# Nanobody substitutions against a DUF3037 protein

The nanobody covers a surface of helices and loops on a DUF3037 domain-containing protein from the Terrabacteria group, where aromatic and aliphatic side chains lie among polar and charged ones. All structures here are computed, and each substitution's effect is inferred from a prediction of the interface, not measured.

Target sequence: MHSYEYAIVRFVPRVERQEFINVGVLISCKAQRLLQASYALDQARLLAFAPEADLAFVESHLQHLVAVCEGQGPIGQLDFRERFYWLSAPRSTILQLSPLHAGLCKDLSAALNHLMQRFVLMAKKD

Starting nanobody: EVQLVESGGGLVQAGGSLRLFCAASGFTISSYEVAWLRQAPGKRREWVALIDSAGGPVYADSVKDRFTISRDNAKNTVSLQMNSLKPEDTAIYFCARPGPPYGDLWGQGTQVTVSS

Predicted starting complex, target first:
Amino acid sequence: MHSYEYAIVRFVPRVERQEFINVGVLISCKAQRLLQASYALDQARLLAFAPEADLAFVESHLQHLVAVCEGQGPIGQLDFRERFYWLSAPRSTILQLSPLHAGLCKDLSAALNHLMQRFVLMAKKD
Amino acid sequence: EVQLVESGGGLVQAGGSLRLFCAASGFTISSYEVAWLRQAPGKRREWVALIDSAGGPVYADSVKDRFTISRDNAKNTVSLQMNSLKPEDTAIYFCARPGPPYGDLWGQGTQVTVSS
Repeated sequence: MHSYEYAIVRFVPRVERQEFINVGVLISCKAQRLLQASYALDQARLLAFAPEADLAFVESHLQHLVAVCEGQGPIGQLDFRERFYWLSAPRSTILQLSPLHAGLCKDLSAALNHLMQRFVLMAKKD
Repeated sequence: EVQLVESGGGLVQAGGSLRLFCAASGFTISSYEVAWLRQAPGKRREWVALIDSAGGPVYADSVKDRFTISRDNAKNTVSLQMNSLKPEDTAIYFCARPGPPYGDLWGQGTQVTVSS
């Protein structure tokens, strides 16, 4: 079993209204020095929630978050502690993290997939 | 052409103050998150401070309460006020636009040397 932390990535189109929907998960395991993130943007849901949203702009920010987890760019090249600190730094912008939560898992990627299913992905329909 | 240019570095005695500037050309700096990073000789690069695109500042623990990041939209600059400087603050300081939508952008850095 491995101890891990996670946060939900929230899309906050108007920060002053404090309304959001979940669009991704960030997960970290200190013992393995691993960071992983995943996201899903459901266009119909996002536009129903925020009709003026720029989906390409939102996705580019989510792609950058994933890239930093993978060690890309000036922030991604920092060590694990610095990367996690930057990722978890509180922002006042359209992508924000939930509080950190803890868990135990046998497989970090499986835990990430489970959290995505539980908190982010829409129920499938035909 | 888009650029970030750092300035304001120099030699200062311990306990002193210094103000760094990050000037943007080719884009409006207030629309982006800007970060200050530093690298001392023989050390890994570390994150120092950021100001997000909505103007929210965040600081690394090692500089909290001593450094202040701010924006001057009229001059298209971000600044880092560094007070109560210590010899361990000696480093090359870089400003960066670390994220989307256009990818990472770096300055060339400015040297800060704090003597005891």

Numbering runs sequentially along each chain, without an antibody scheme. All substitutions are in the binder, and each mutant is compared with the template, the best design so far.

## V58G and Y102L

Is V58G with Y102L a gain, a loss or neutral for binding?

A large predicted gain. In CDR3, Y102 has no stable partner, whereas L102 rests against target H64, A67 and Q72. In CDR2, G58 gives up valine's contacts with target A89 and P90, while binder L50 gains one with target R91. The smaller leucine may fit where tyrosine cannot, but either substitution could be responsible. Both enter the template.

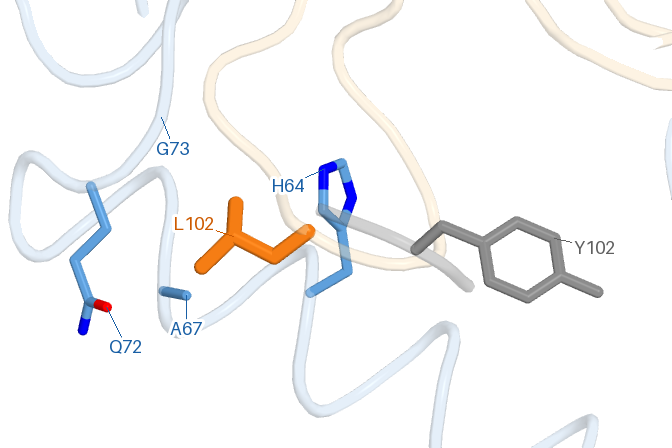
Y102L, with the old binder laid onto the new pose, shows the old side chain in gray, the new in orange, and target H64, A67, Q72 and G73 in blue. Throughout, dashed lines are the polar contacts of just the one model drawn; only those that persist from model to model count as bonds in the text.

## I29L and L102Y

Would I29L with L102Y make the binder better?

Probably not; it looks worse in the model. Position 29, in CDR1, holds no lasting contact either way. Restoring tyrosine at 102 removes the packing against target H64, A67 and Q72, making it the likelier cause. The template stays.

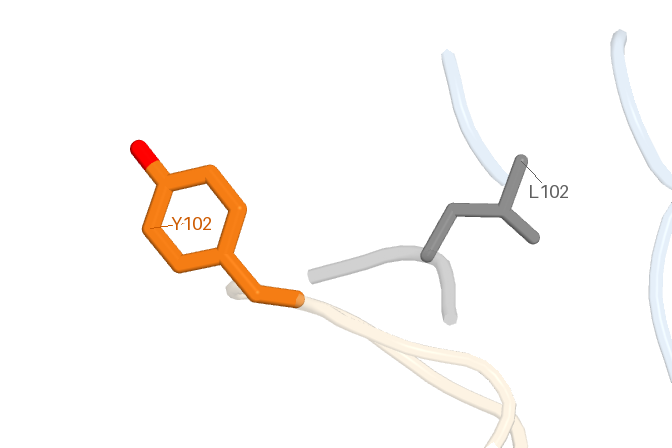
L102Y is shown with the old binder overlaid on the new pose and no target residue near enough to draw.

## E33A and A96P

Is there any binding penalty from E33A with A96P?

Yes, a large predicted one. In the template, E33 of CDR1 hydrogen-bonds to target W86 and forms a salt bridge with target R91, while A96 of CDR3 touches target P74. The mutant cannot be placed reliably, so its contacts are unknown. Alanine lacks glutamate's charge and proline may strain the base of CDR3; either could matter, and neither is kept.

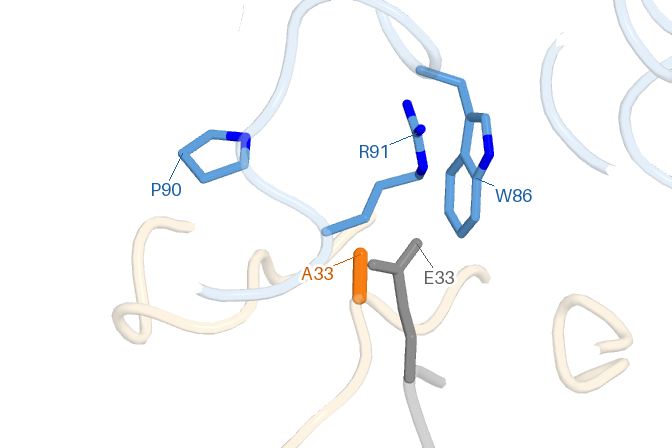
E33A is shown beside target W86, P90 and R91.

## L50Q and L102W

Does L50Q with L102W count as a gain, a loss or neutral?

A large loss in predicted binding. Both leucines pack at the template's interface, L50 against target W86 and R91, and L102 against target H64, A67 and Q72. No dependable pose emerges for the mutant, which is dropped. Glutamine may be too polar, tryptophan too bulky, or both.

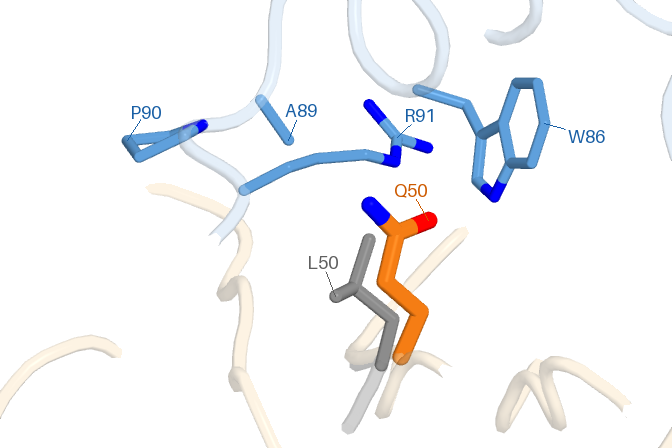
L50Q appears with target W86, A89, P90 and R91.

## S53Y

Would S53Y improve the binder?

Probably, yes; predicted binding improves. In CDR2, S53 only grazes target T93. Y53 packs against target F57, H61 and T93 and hydrogen-bonds to the backbone of target I94, suggesting that its ring and hydroxyl span a gap serine cannot. Hydrogen bonds also appear from the binder's G56 backbone to target S92, and from binder D104 to target Q77. Y53 joins the template.

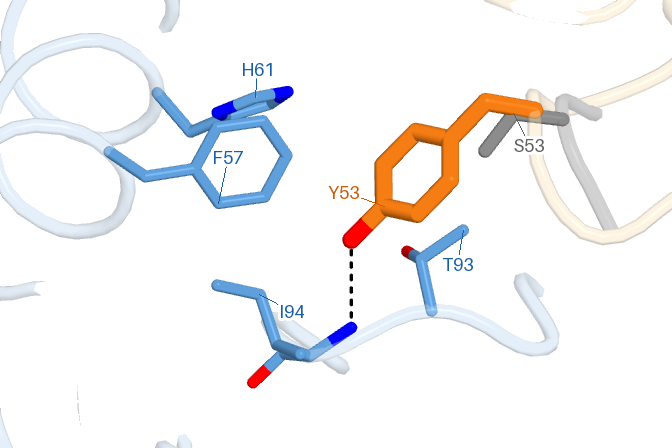
S53Y is drawn with target F57, H61, T93 and I94.

## G56Y and P98T

Do G56Y and P98T carry a binding penalty?

Yes, the model predicts one. In CDR2, Y56 trades glycine's backbone hydrogen bond to target S92 for packing along target P90, R91 and S92. In CDR3, T98 keeps proline's contacts with target H64, I75 and W86. Binder E46, W47 and L50 each lose a contact, so the new packing may come at the expense of the wider fit. Neither substitution is kept.

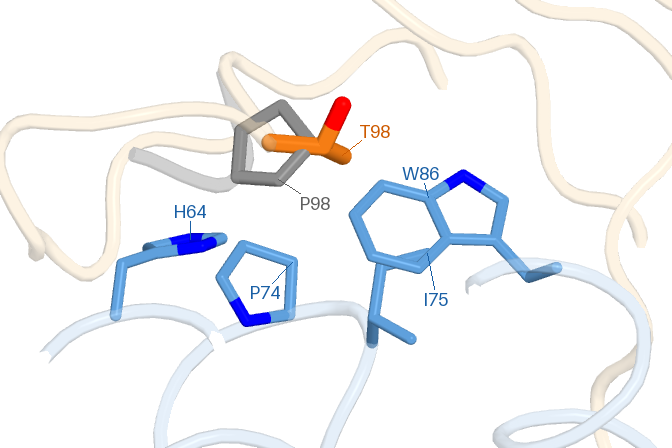
P98T is shown with target H64, P74, I75 and W86.

## A96M and R97K

Is A96M with R97K a gain, a loss or neutral?

A large predicted loss. M96 reaches target I75 as well as P74, while K97 loses arginine's faint touch on target P74. Nearby, binder P98 loses its backbone hydrogen bond to target H64, and binder Y53 leaves target H61. Extra bulk at the base of CDR3 may shift the loop, though the two effects cannot be separated. The template stands.

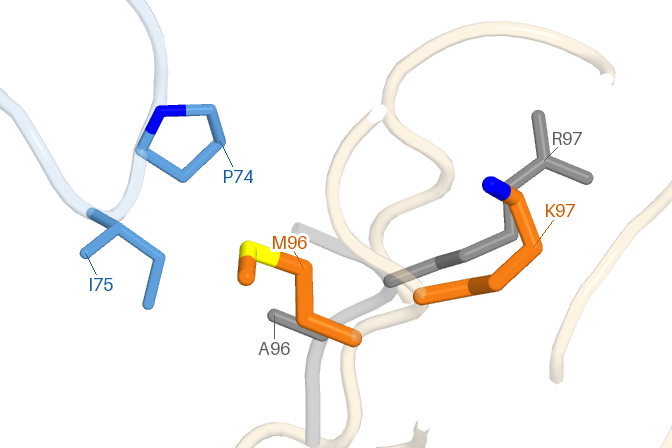
A96M and R97K appear beside target P74 and I75.

## L50Q

Would L50Q alone make the binder better?

Probably not; its modelled binding is far worse. Glutamine hydrogen-bonds to target W86 and R91 and still lies against W86, but lacks leucine's packing against R91. Binder E33 also stops packing against target W86, and binder Y53 loses its bond to target I94. The new hydrogen bonds may not repay the cost of taking an amide out of water. L50 stays.

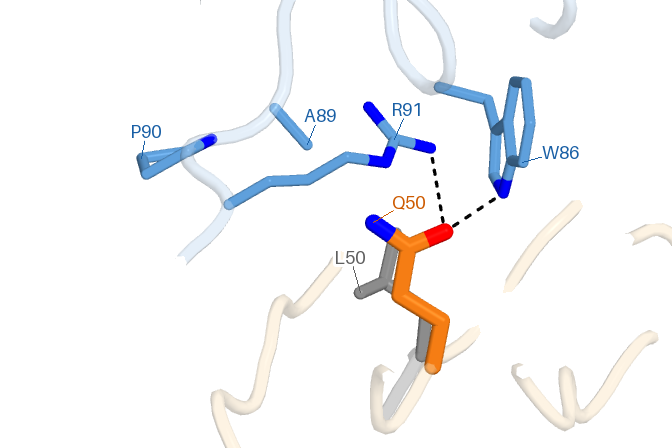
L50Q is drawn among target W86, A89, P90 and R91.

## L50Q and G56Y

Is there a binding penalty when L50Q accompanies G56Y?

Yes, a large one is predicted. Q50 hydrogen-bonds to both the side chain and backbone of target W86 but loses target R91. Y56 again lies along target P90, R91 and S92 in place of glycine's backbone bond. That packing apparently cannot offset a polar residue at 50, and the pair is dropped.

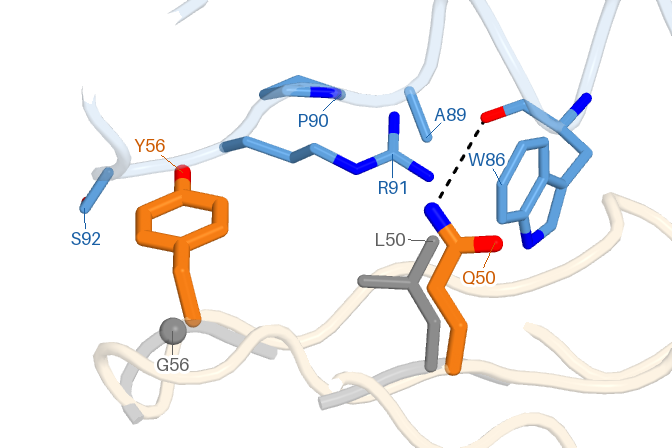
L50Q and G56Y are shown with target W86, A89, P90, R91 and S92.

## Y53P

Is Y53P a gain, a loss or neutral for binding?

A large computed loss. Proline only brushes target T93, giving up tyrosine's contacts with target F57, H61 and I94. Binder D52 and G56 each lose a hydrogen bond to target S92, suggesting that proline also distorts CDR2. The template keeps Y53.

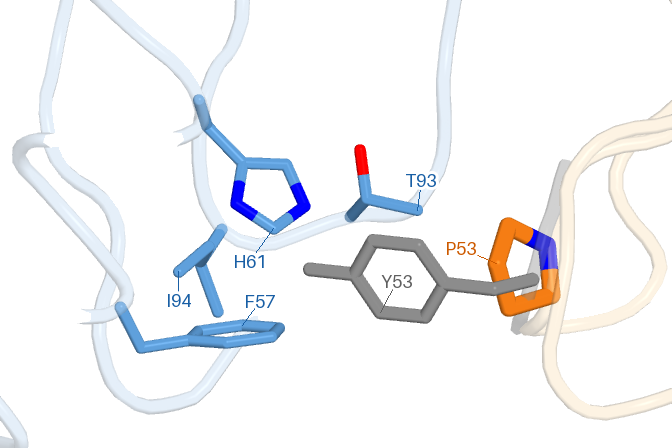
Y53P appears with target F57, H61, T93 and I94.

## P100V

Would P100V give a better binder?

Probably not; the prediction is far worse. In CDR3, P100 sits against target S60, H61 and H64, while valine reaches only S60. Binder L102 also loses target A67 and Q72. Proline's rigid ring may shape the loop to fit this helix, and it stays in the template.

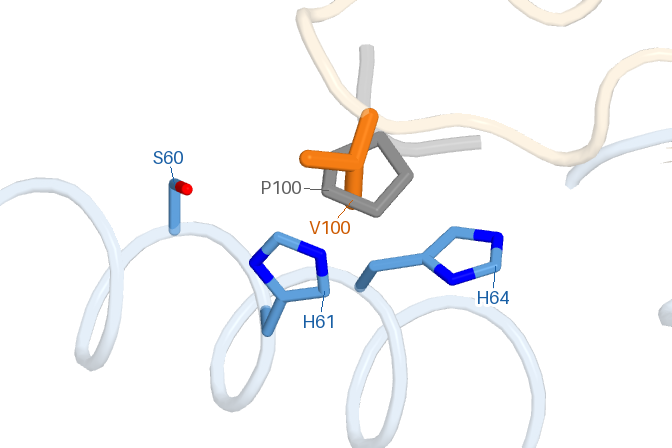
P100V is shown beside target S60, H61 and H64.

## L50Q and P98T

Does L50Q with P98T cost any binding?

Yes, a penalty is predicted. Q50 replaces leucine's packing with a hydrogen bond to target W86. T98 retains target H64 and I75 but loses W86, so poorer cover of that tryptophan may contribute. The contacts do not explain why the setback is milder than with L50Q alone. The template is unchanged.

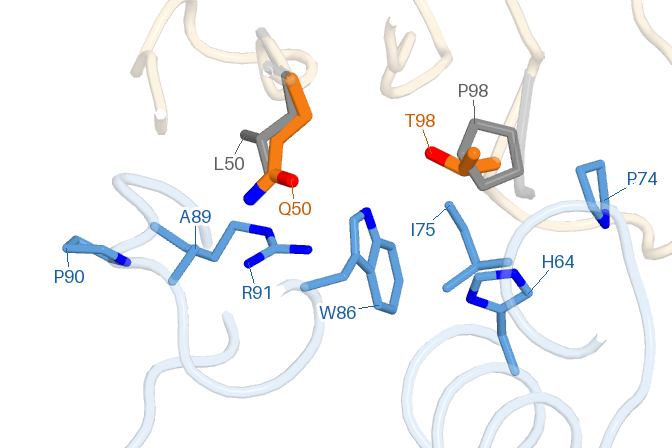
P98T and L50Q are drawn with target H64, P74, I75, W86, A89, P90 and R91.

## L50F and L105K

Is L50F with L105K a gain, a loss or neutral?

A predicted gain. F50 keeps contact with target R91 and exchanges target W86 for A89. In CDR3, K105 loses leucine's marginal touch on target P74. Binder W47 leaves target A89 but gains target L78 and a hydrogen bond to the backbone of target E82, while binder D104 loses its bond to target Q77. A larger nonpolar side chain at 50 may seat this face better, although neither substitution is tested alone. Both enter the template.

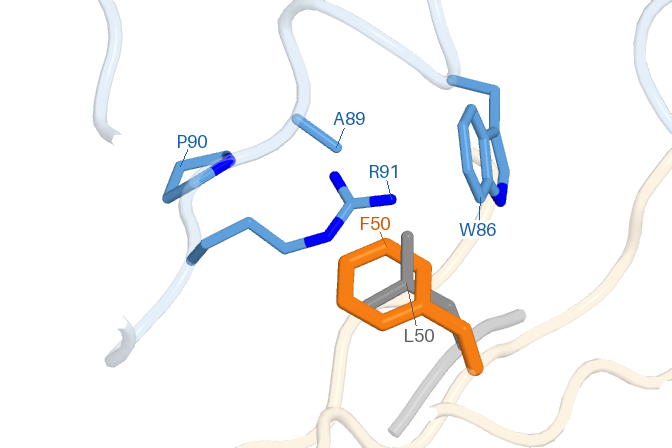
L50F appears among target W86, A89, P90 and R91.

## Y53N and G99L

Would Y53N with G99L make the binder better?

Probably not; it looks far worse in the model. N53 merely skims target T93 and loses target F57, H61 and I94. In CDR3, L99 packs against target H64 and W86, where glycine hardly reaches H64, but binder L102 loses its own contact with that histidine. The missing ring, crowding in CDR3 or both may be responsible. Neither substitution is kept.

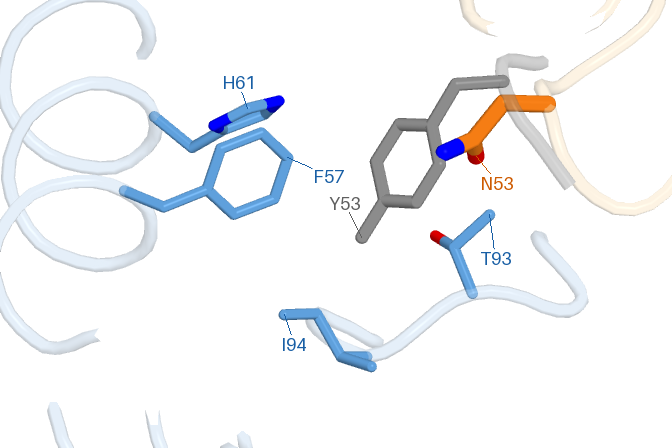
Y53N is shown with target F57, H61, T93 and I94.

## P100Q

Is there any binding penalty from P100Q?

Yes, a large predicted penalty. Glutamine abandons proline's contacts with target S60, H61 and H64 and only grazes target P74, while binder L102 loses target H64 and A67. As with valine, the disruption spreads along CDR3, consistent with proline organizing the loop. P100 stays.

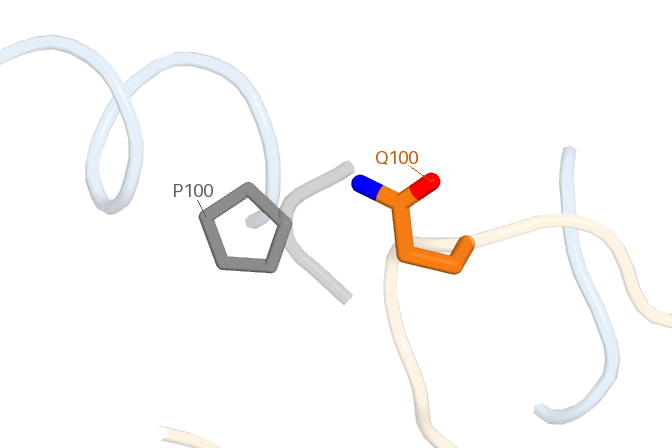
P100Q is shown with the old binder overlaid on the new pose and no target residue close enough to draw.

## The resulting design

The best design carries L50F, S53Y, V58G, Y102L and L105K. Its predicted binding is far better than the starting nanobody's, and its interface is modelled with confidence.

Its sequence: EVQLVESGGGLVQAGGSLRLFCAASGFTISSYEVAWLRQAPGKRREWVAFIDYAGGPGYADSVKDRFTISRDNAKNTVSLQMNSLKPEDTAIYFCARPGPPLGDKWGQGTQVTVSS

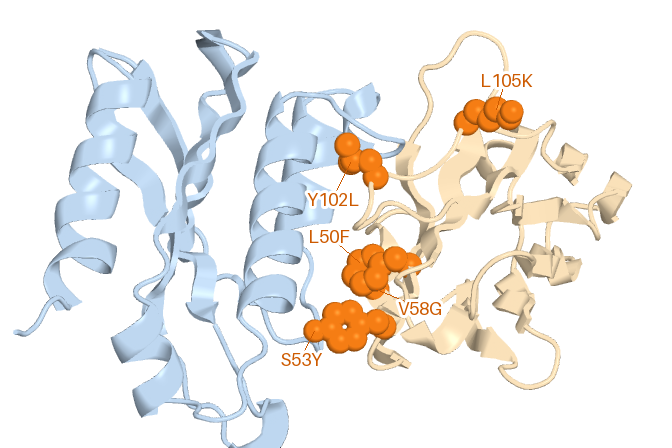
The whole complex shows the target in pale blue and the binder in pale orange, with side chains that differ from the start as orange spheres.

## What does this target want from a binder?

In CDR2, the predictions favor tyrosine at 53, reaching target F57, H61 and the I94 backbone, and nonpolar leucine or phenylalanine at 50, against target R91. In CDR3, they favor proline at 100 and, on evidence from paired substitutions, leucine at 102, both beside target H64.

The best model also relies on binder E33 pairing with target R91, binder D52 bonding to target S92, and binder P98 covering target I75 and W86. Framework W47 lies across target L78, E82, Y85 and W86. None of these binder positions is tested alone.

The predictions disfavor glutamine at binder position 50, short side chains at 53, and valine or glutamine at 100. Added bulk at 56, 96 or 99 also fares poorly, though only in double mutants. Throughout, new contacts tend not to help when they displace an existing fit.